A tryptophan on a helix next to the edge of a β-sheet is the most distinctive residue of this site on S-adenosylmethionine decarboxylase proenzyme from Bacillota. The binder, a 67-residue minibinder, is modelled with a strand along that edge and two helices across the sheet's face. All structures and binding outcomes here are computed, not measured.

Target sequence: MRALGRHVLAEVYGCSFEILNDIKKVEEIMVKAALEAGAEIREVCFHKFSPQGVSGVVVISESHLAIHTWPELGYAAVDVFTCGERVNPWDACRYLTEKFKAADVHATEIERGVIEPPQAAAVNL

Starting binder: NKKAIARAILLSQAAFHSSGGLYRARPVRWNADGEILEEEKGDTYIRFDPEIAEAYLEFAEYVEEEQ

The two are predicted to dock like this:
Amino acid sequence: MRALGRHVLAEVYGCSFEILNDIKKVEEIMVKAALEAGAEIREVCFHKFSPQGVSGVVVISESHLAIHTWPELGYAAVDVFTCGERVNPWDACRYLTEKFKAADVHATEIERGVIEPPQAAAVNL
Amino acid sequence: NKKAIARAILLSQAAFHSSGGLYRARPVRWNADGEILEEEKGDTYIRFDPEIAEAYLEFAEYVEEEQ
Repeated sequence: MRALGRHVLAEVYGCSFEILNDIKKVEEIMVKAALEAGAEIREVCFHKFSPQGVSGVVVISESHLAIHTWPELGYAAVDVFTCGERVNPWDACRYLTEKFKAADVHATEIERGVIEPPQAAAVNL
Repeated sequence: NKKAIARAILLSQAAFHSSGGLYRARPVRWNADGEILEEEKGDTYIRFDPEIAEAYLEFAEYVEEEQ
């Protein structure tokens, strides 16, 4: 089955409060992850919340990378969404989690935009 | 406008994280050394934390659309 987009959801654990609460560092890591994966960046928007926490999005030609941090928990939620074949979302995901010095990473790729979606929505769950 | 595109992306992600679904998914887990601890493939039901959806909505309020 071929999907129109690849979406990696990463839950990143065991990061330091200082890294996750530093808007400049979080932006640097996310931008570099996009560039290392071969993406072309179109827009970068990051915001620091009070008393802590950073959210950001890196818009690329093929879609985006986004992050929300909870420094008080040592946790971040990351979305990497790409279309086409040039950018591998797993490359970006492995890069950024290494730079955040994550102790444990739970990442899941979800196929998005499937042309003929499975009949799983009608399946008894 | 580039900020309008960014905001639209954030709202789309908030909508995605507000719902659940059955998706073809491939979960992977690794440790600090990059060693893969678990890797699976198959159809699965994905339920997302509503706090993540809320984070997207809150962030979108700070990304303004310009003419």

Mutations are always in the binder. Each design is compared with the working design, the best so far, which is initially the starting binder.

## Design 1: Y62T

Tyr62, in the binder's second helix, rests on target His47 and Phe49. With Y62T, the interface is predicted to be about as stable as before. Threonine reaches the same residues, so the tyrosine ring seems to add little.

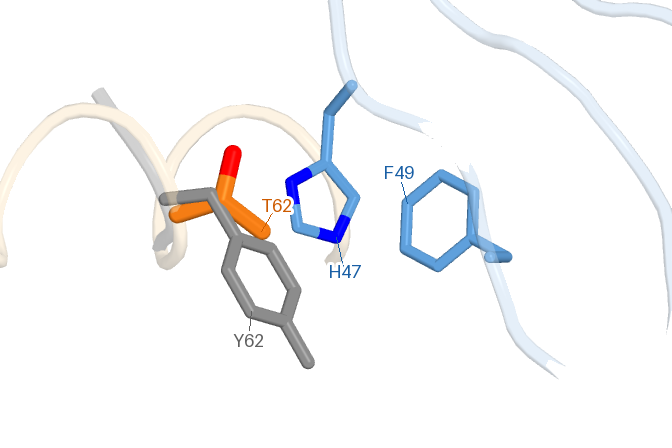
Y62T beside target His47 and Phe49, with the old side chain gray, the new one orange and target residues blue. Here and below, any dashes link polar atoms that lie close in one sampled model; only those that persist from model to model count as bonds in the text.

## Design 2: L10W

Leu10, in the first helix, lies against target Val57. L10W sharply lowers predicted affinity. No reliable bound arrangement emerges, probably because the indole is too bulky to fit between helix and sheet.

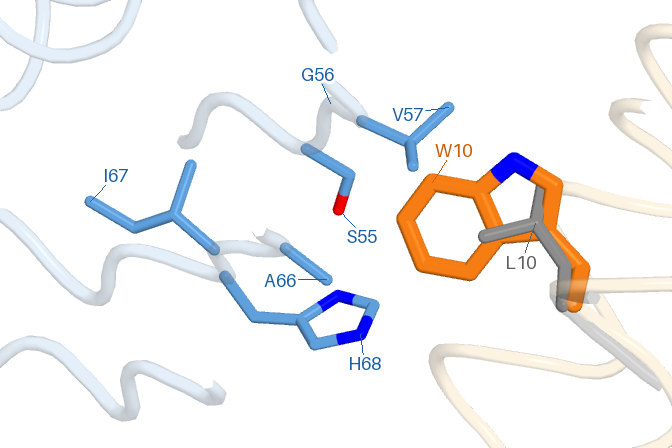
L10W with target Ser55, Gly56, Val57, Ala66, Ile67 and His68.

## Design 3: R24D

Arg24, in the first strand, forms a backbone hydrogen bond with target Glu111. Bearing R24D, the binder is expected to bind about as strongly. Aspartate only grazes target Glu109, Ile110 and Glu111, suggesting that this end of the strand pairing contributes little.

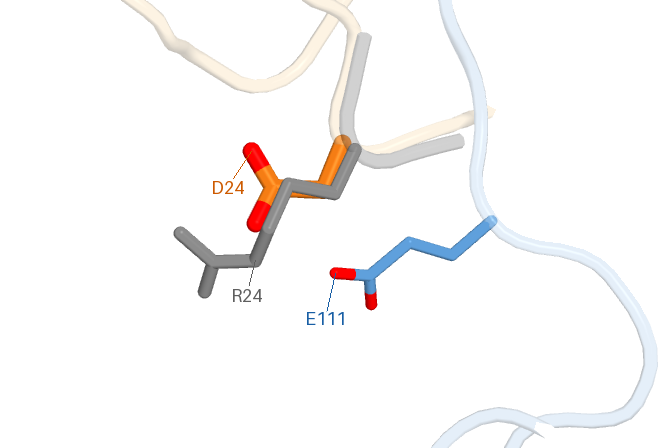
R24D next to target Glu111.

## Design 4: I52A

Ile52, in the second helix, sits on target Ala77. According to the model, I52A greatly decreases binding. The complex cannot be placed with confidence. Alanine facing alanine likely leaves a gap that isoleucine fills.

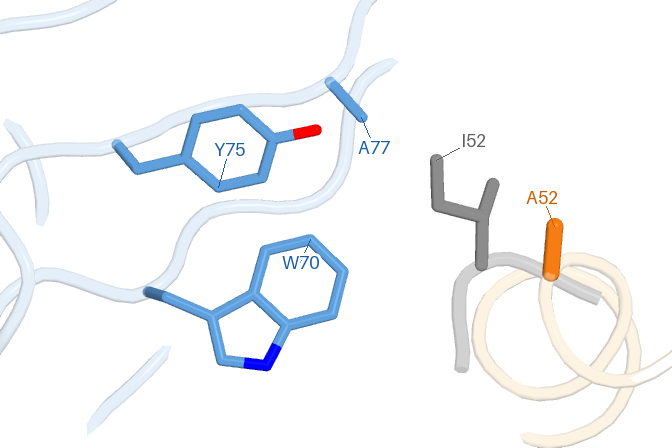
I52A, overlaid on the earlier pose, with target Trp70, Tyr75 and Ala77.

## Design 5: R29M

Arg29, in the first strand, forms a salt bridge with target Asp104 and both hydrogen-bonds to and leans on target His106. Carrying R29M, the binder is predicted to attach less firmly. Methionine keeps only the packing on His106. The lost polar contacts probably outweigh a new salt bridge between binder Arg24 and target Glu111.

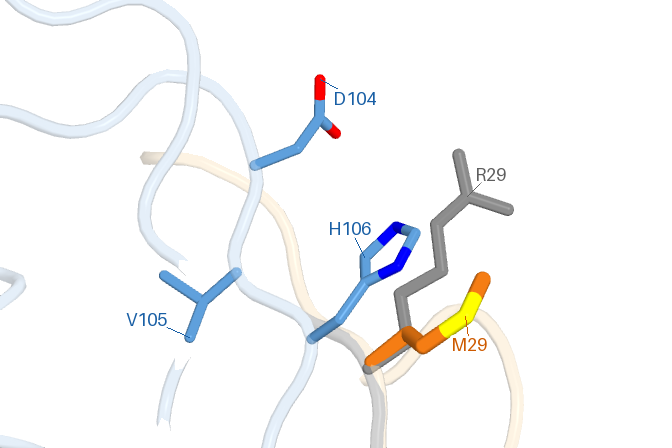
R29M with target Asp104, Val105 and His106.

## Design 6: L22I

Leu22, in the first strand, has no lasting contact with the target. The modelled interface after L22I is about equally stable. Isoleucine does not engage the target either, which likely explains the tolerance.

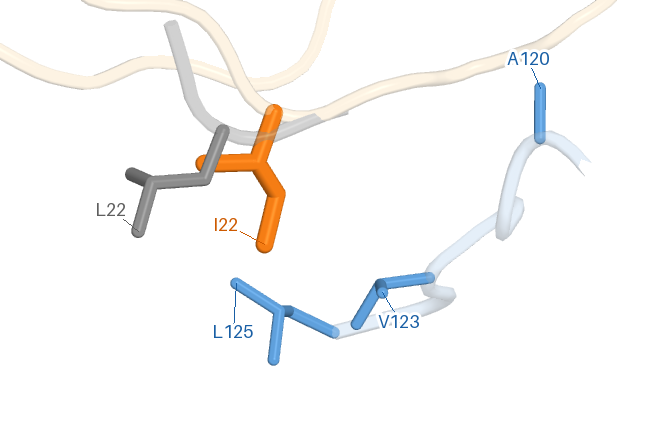
L22I near target Ala120, Val123 and Leu125.

## Design 7: Q13K

Gln13, in the first helix, hydrogen-bonds to target His64 and packs against it and target Asp79. Q13K decreases predicted affinity. Lysine keeps these contacts, adding a hydrogen bond to target His7 and a salt bridge with Asp79. However, its charge sits near target Arg112, and binder Tyr56 loses its hydrogen bond to Asp79. Repulsion and a disturbed polar network may cost more than the new bonds return.

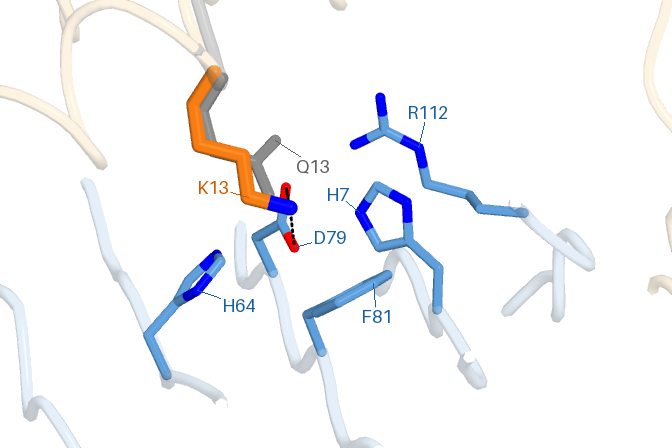
Q13K among target His7, His64, Asp79, Phe81 and Arg112.

## Design 8: A55L

Ala55, in the second helix, nestles against target His68 and Trp70. With A55L, the binder is expected to bind less strongly. Leucine touches the same rings, but binder Gln13 loses its packing on target Asp79, and binder Phe59 on His68. The larger side chain probably props the binder away from the sheet.

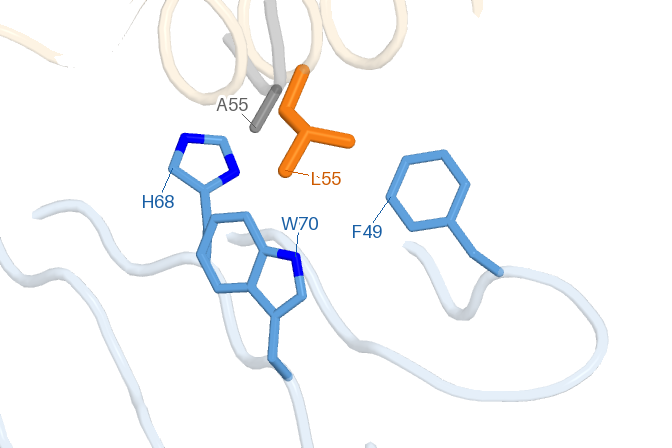
A55L with target Phe49, His68 and Trp70.

## Design 9: E51P

Glu51, early in the second helix, just brushes target Trp70. In the model, E51P leaves binding essentially unaffected. Proline makes no persistent contact, and binder Trp30 stops packing on target Thr97. Helices often accept proline in their first turn, which may apply here.

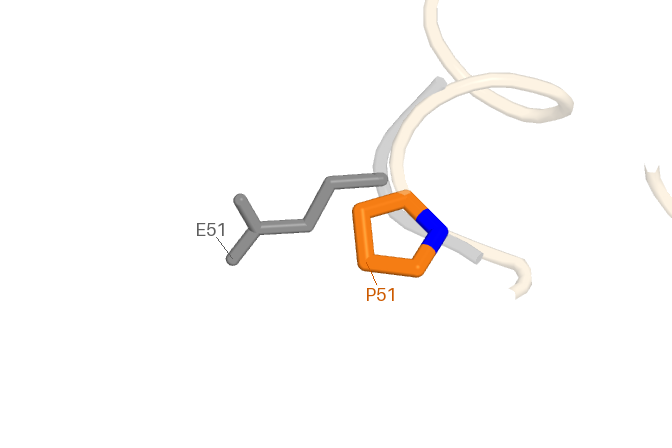
E51P, with no target residue close enough to draw.

## Design 10: I5L/A32K

Ile5, in the first helix, skims target Val59, while Ala32, in a loop, packs on target Ala103 and shares a backbone hydrogen bond with it. Carrying I5L/A32K, the binder is predicted to attach about as firmly. Leu5 settles onto Val59 without evident benefit. Lys32 keeps alanine's contacts, plausibly because they rely mostly on backbone.

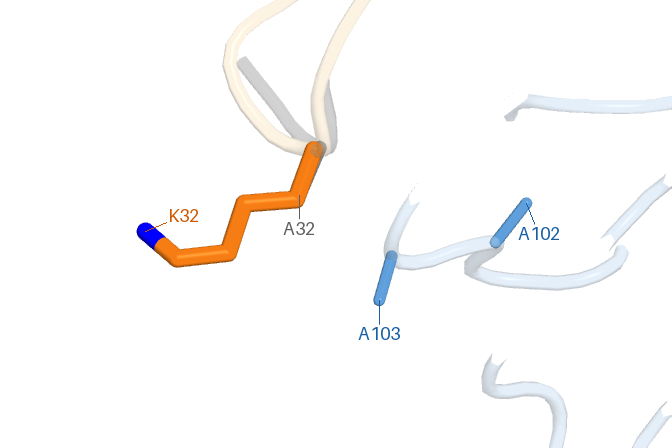
A32K, from I5L/A32K, beside target Ala102 and Ala103.

## Design 11: Y62W

The working design is still the starting binder, with Tyr62 on target His47 and Phe49. The interface after Y62W is predicted to be more stable, and this becomes the working design. Tryptophan packs on target Cys45 and His47 and hydrogen-bonds to His47. Binder Phe59 shifts from target Phe46 to Phe49, and binder Tyr56 gains packing on target Asp79. The indole's reach and NH group likely supply what neither tyrosine nor threonine does.

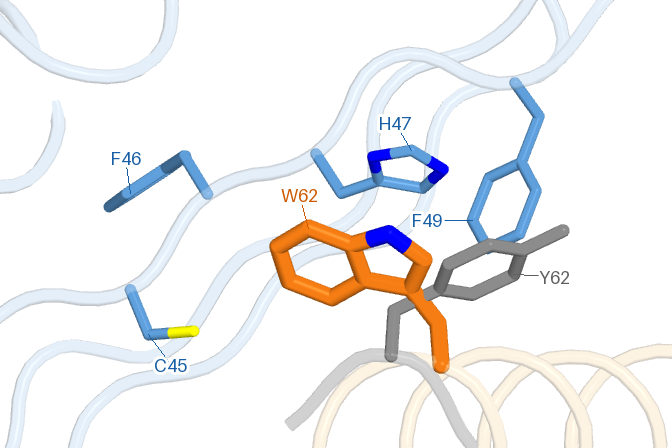
Y62W with target Cys45, Phe46, His47 and Phe49.

## Design 12: A6I/P27Q

Ala6, in the first helix, scarcely reaches target Glu43, Val57 and Val59. Pro27, in the first strand, grazes target Ala107 and Thr108. A6I/P27Q increases predicted affinity, and both mutations join Y62W in the working design.

Ile6 packs on target Cys45 and Val57, and Gln27 lies against Thr108 and hydrogen-bonds to it. Some packing lapses: binder Leu10 on Val57, binder Phe16 on target Arg112, and binder Tyr56 on target Asp79. Better hydrophobic filling and a residue more suited to a strand could each help, but their shares cannot be separated.

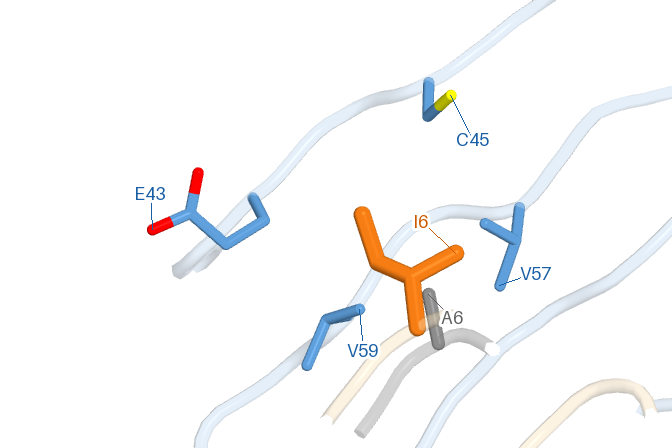
A6I, from A6I/P27Q, with target Glu43, Cys45, Val57 and Val59.

## Design 13: Q13E/A32E

Binder Gln13 hydrogen-bonds to target His64 and packs on it and target Asp79, while binder Ala32 holds target Ala103. Bearing Q13E/A32E, the binder is expected to bind with similar strength. Both glutamates preserve the contacts, although Glu13 brings like charge near Asp79. Unlike lysine, glutamate matches glutamine's shape, which may matter more here than pairing with that aspartate.

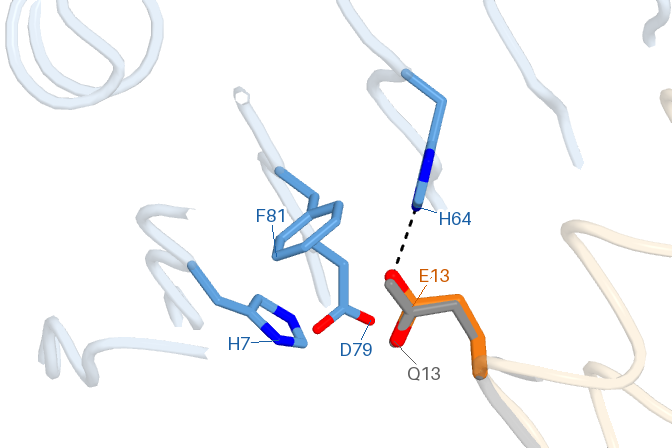
Q13E, from Q13E/A32E, among target His7, His64, Asp79 and Phe81.

## Design 14: N31D/E51P

Asn31, ending the first strand, lightly touches target Ala103, as binder Glu51 does target Trp70. According to the model, N31D/E51P makes little difference to binding. The replacements make the same faint contacts, so both positions appear peripheral.

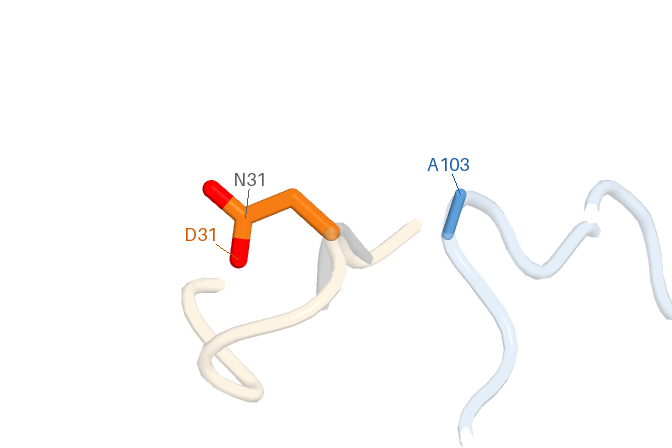
N31D, from N31D/E51P, next to target Ala103.

## Design 15: L22F

In the working design, Leu22 just brushes target Glu116. Carrying L22F, the binder is predicted to attach with much the same firmness. Binder His17 gains packing on target Asp79, but phenylalanine, like isoleucine earlier, finds no stable partner.

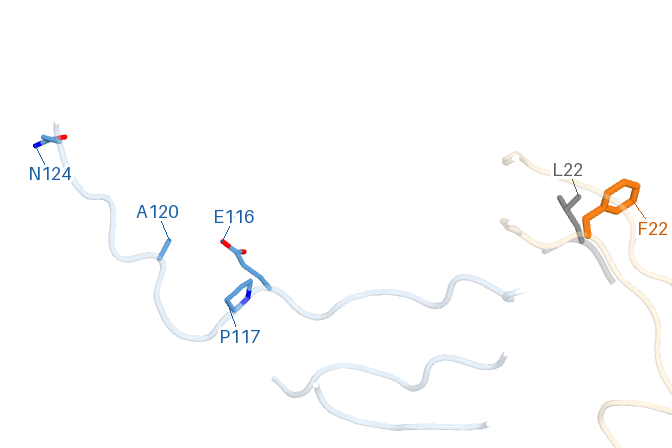
L22F near target Glu116, Pro117, Ala120 and Asn124.

## Design 16: I52V

Binder Ile52 still rests on target Ala77. The computed interface after I52V is about as stable as before. Valine keeps that contact, and binder His17 gains packing on target Asp79. A branched side chain apparently fills enough of the space, where alanine does not.

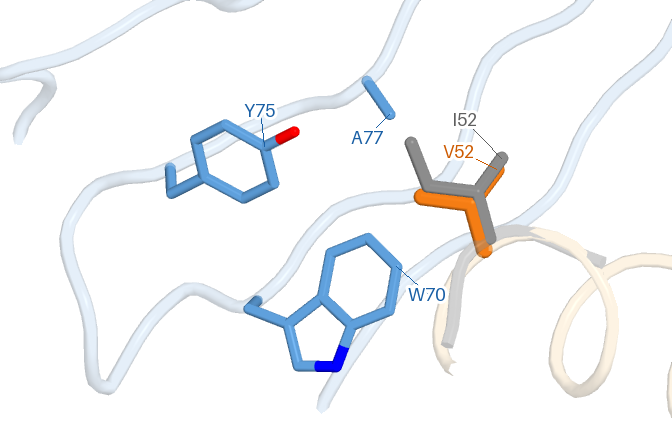
I52V with target Trp70, Tyr75 and Ala77.

## Design 17: G21D/F59Y

Gly21, in the first strand, grazes target Glu116. Phe59, in the second helix, covers target Cys45, His47, Phe49, Ser55, Gly56, Val57 and His68. G21D/F59Y decreases predicted affinity. Asp21 makes no lasting contact, while Tyr59 hydrogen-bonds to the Cys45 backbone and loses Val57. The hydroxyl may fit this pocket poorly, or replacing glycine may strain the binder's backbone. Neither mutation is tested alone.

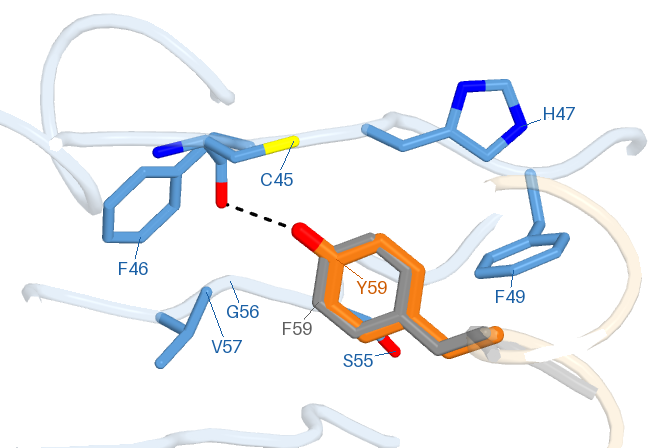
F59Y, from G21D/F59Y, with target Cys45, Phe46, His47, Phe49, Ser55, Gly56 and Val57.

## What the predictions favor

The best binder overall is design 12, which carries A6I/P27Q/Y62W and is predicted to bind far better than the starting binder.

Final binder: NKKAIIRAILLSQAAFHSSGGLYRARQVRWNADGEILEEEKGDTYIRFDPEIAEAYLEFAEWVEEEQ

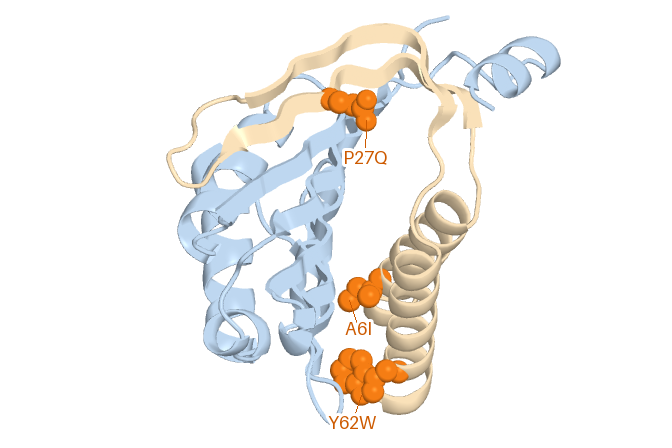
The final complex, with the target pale blue, the binder pale orange and side chains that differ from the start as orange spheres.

Along the sheet's edge, the modelled interface relies on backbone pairing with target Val105, Ala107 and Glu109. Binder Trp30, never varied, lies against target Trp90, Cys93 and Arg94. The predictions favor arginine over methionine at binder position 29, although the final model retains only its packing on target His106.

On the sheet's face, they favor close size matching in the binder: tryptophan at 62 beside target His47, isoleucine or valine at 52 over target Ala77, alanine at 55, leucine at 10 and glutamine or glutamate at 13. Ile6 and Gln27 are supported as a pair. Binder positions 22, 24, 31, 32 and 51 tolerate the replacements tried.

The predictions argue against tryptophan at 10, leucine at 55, alanine at 52, lysine at 13, and Asp21 combined with Tyr59.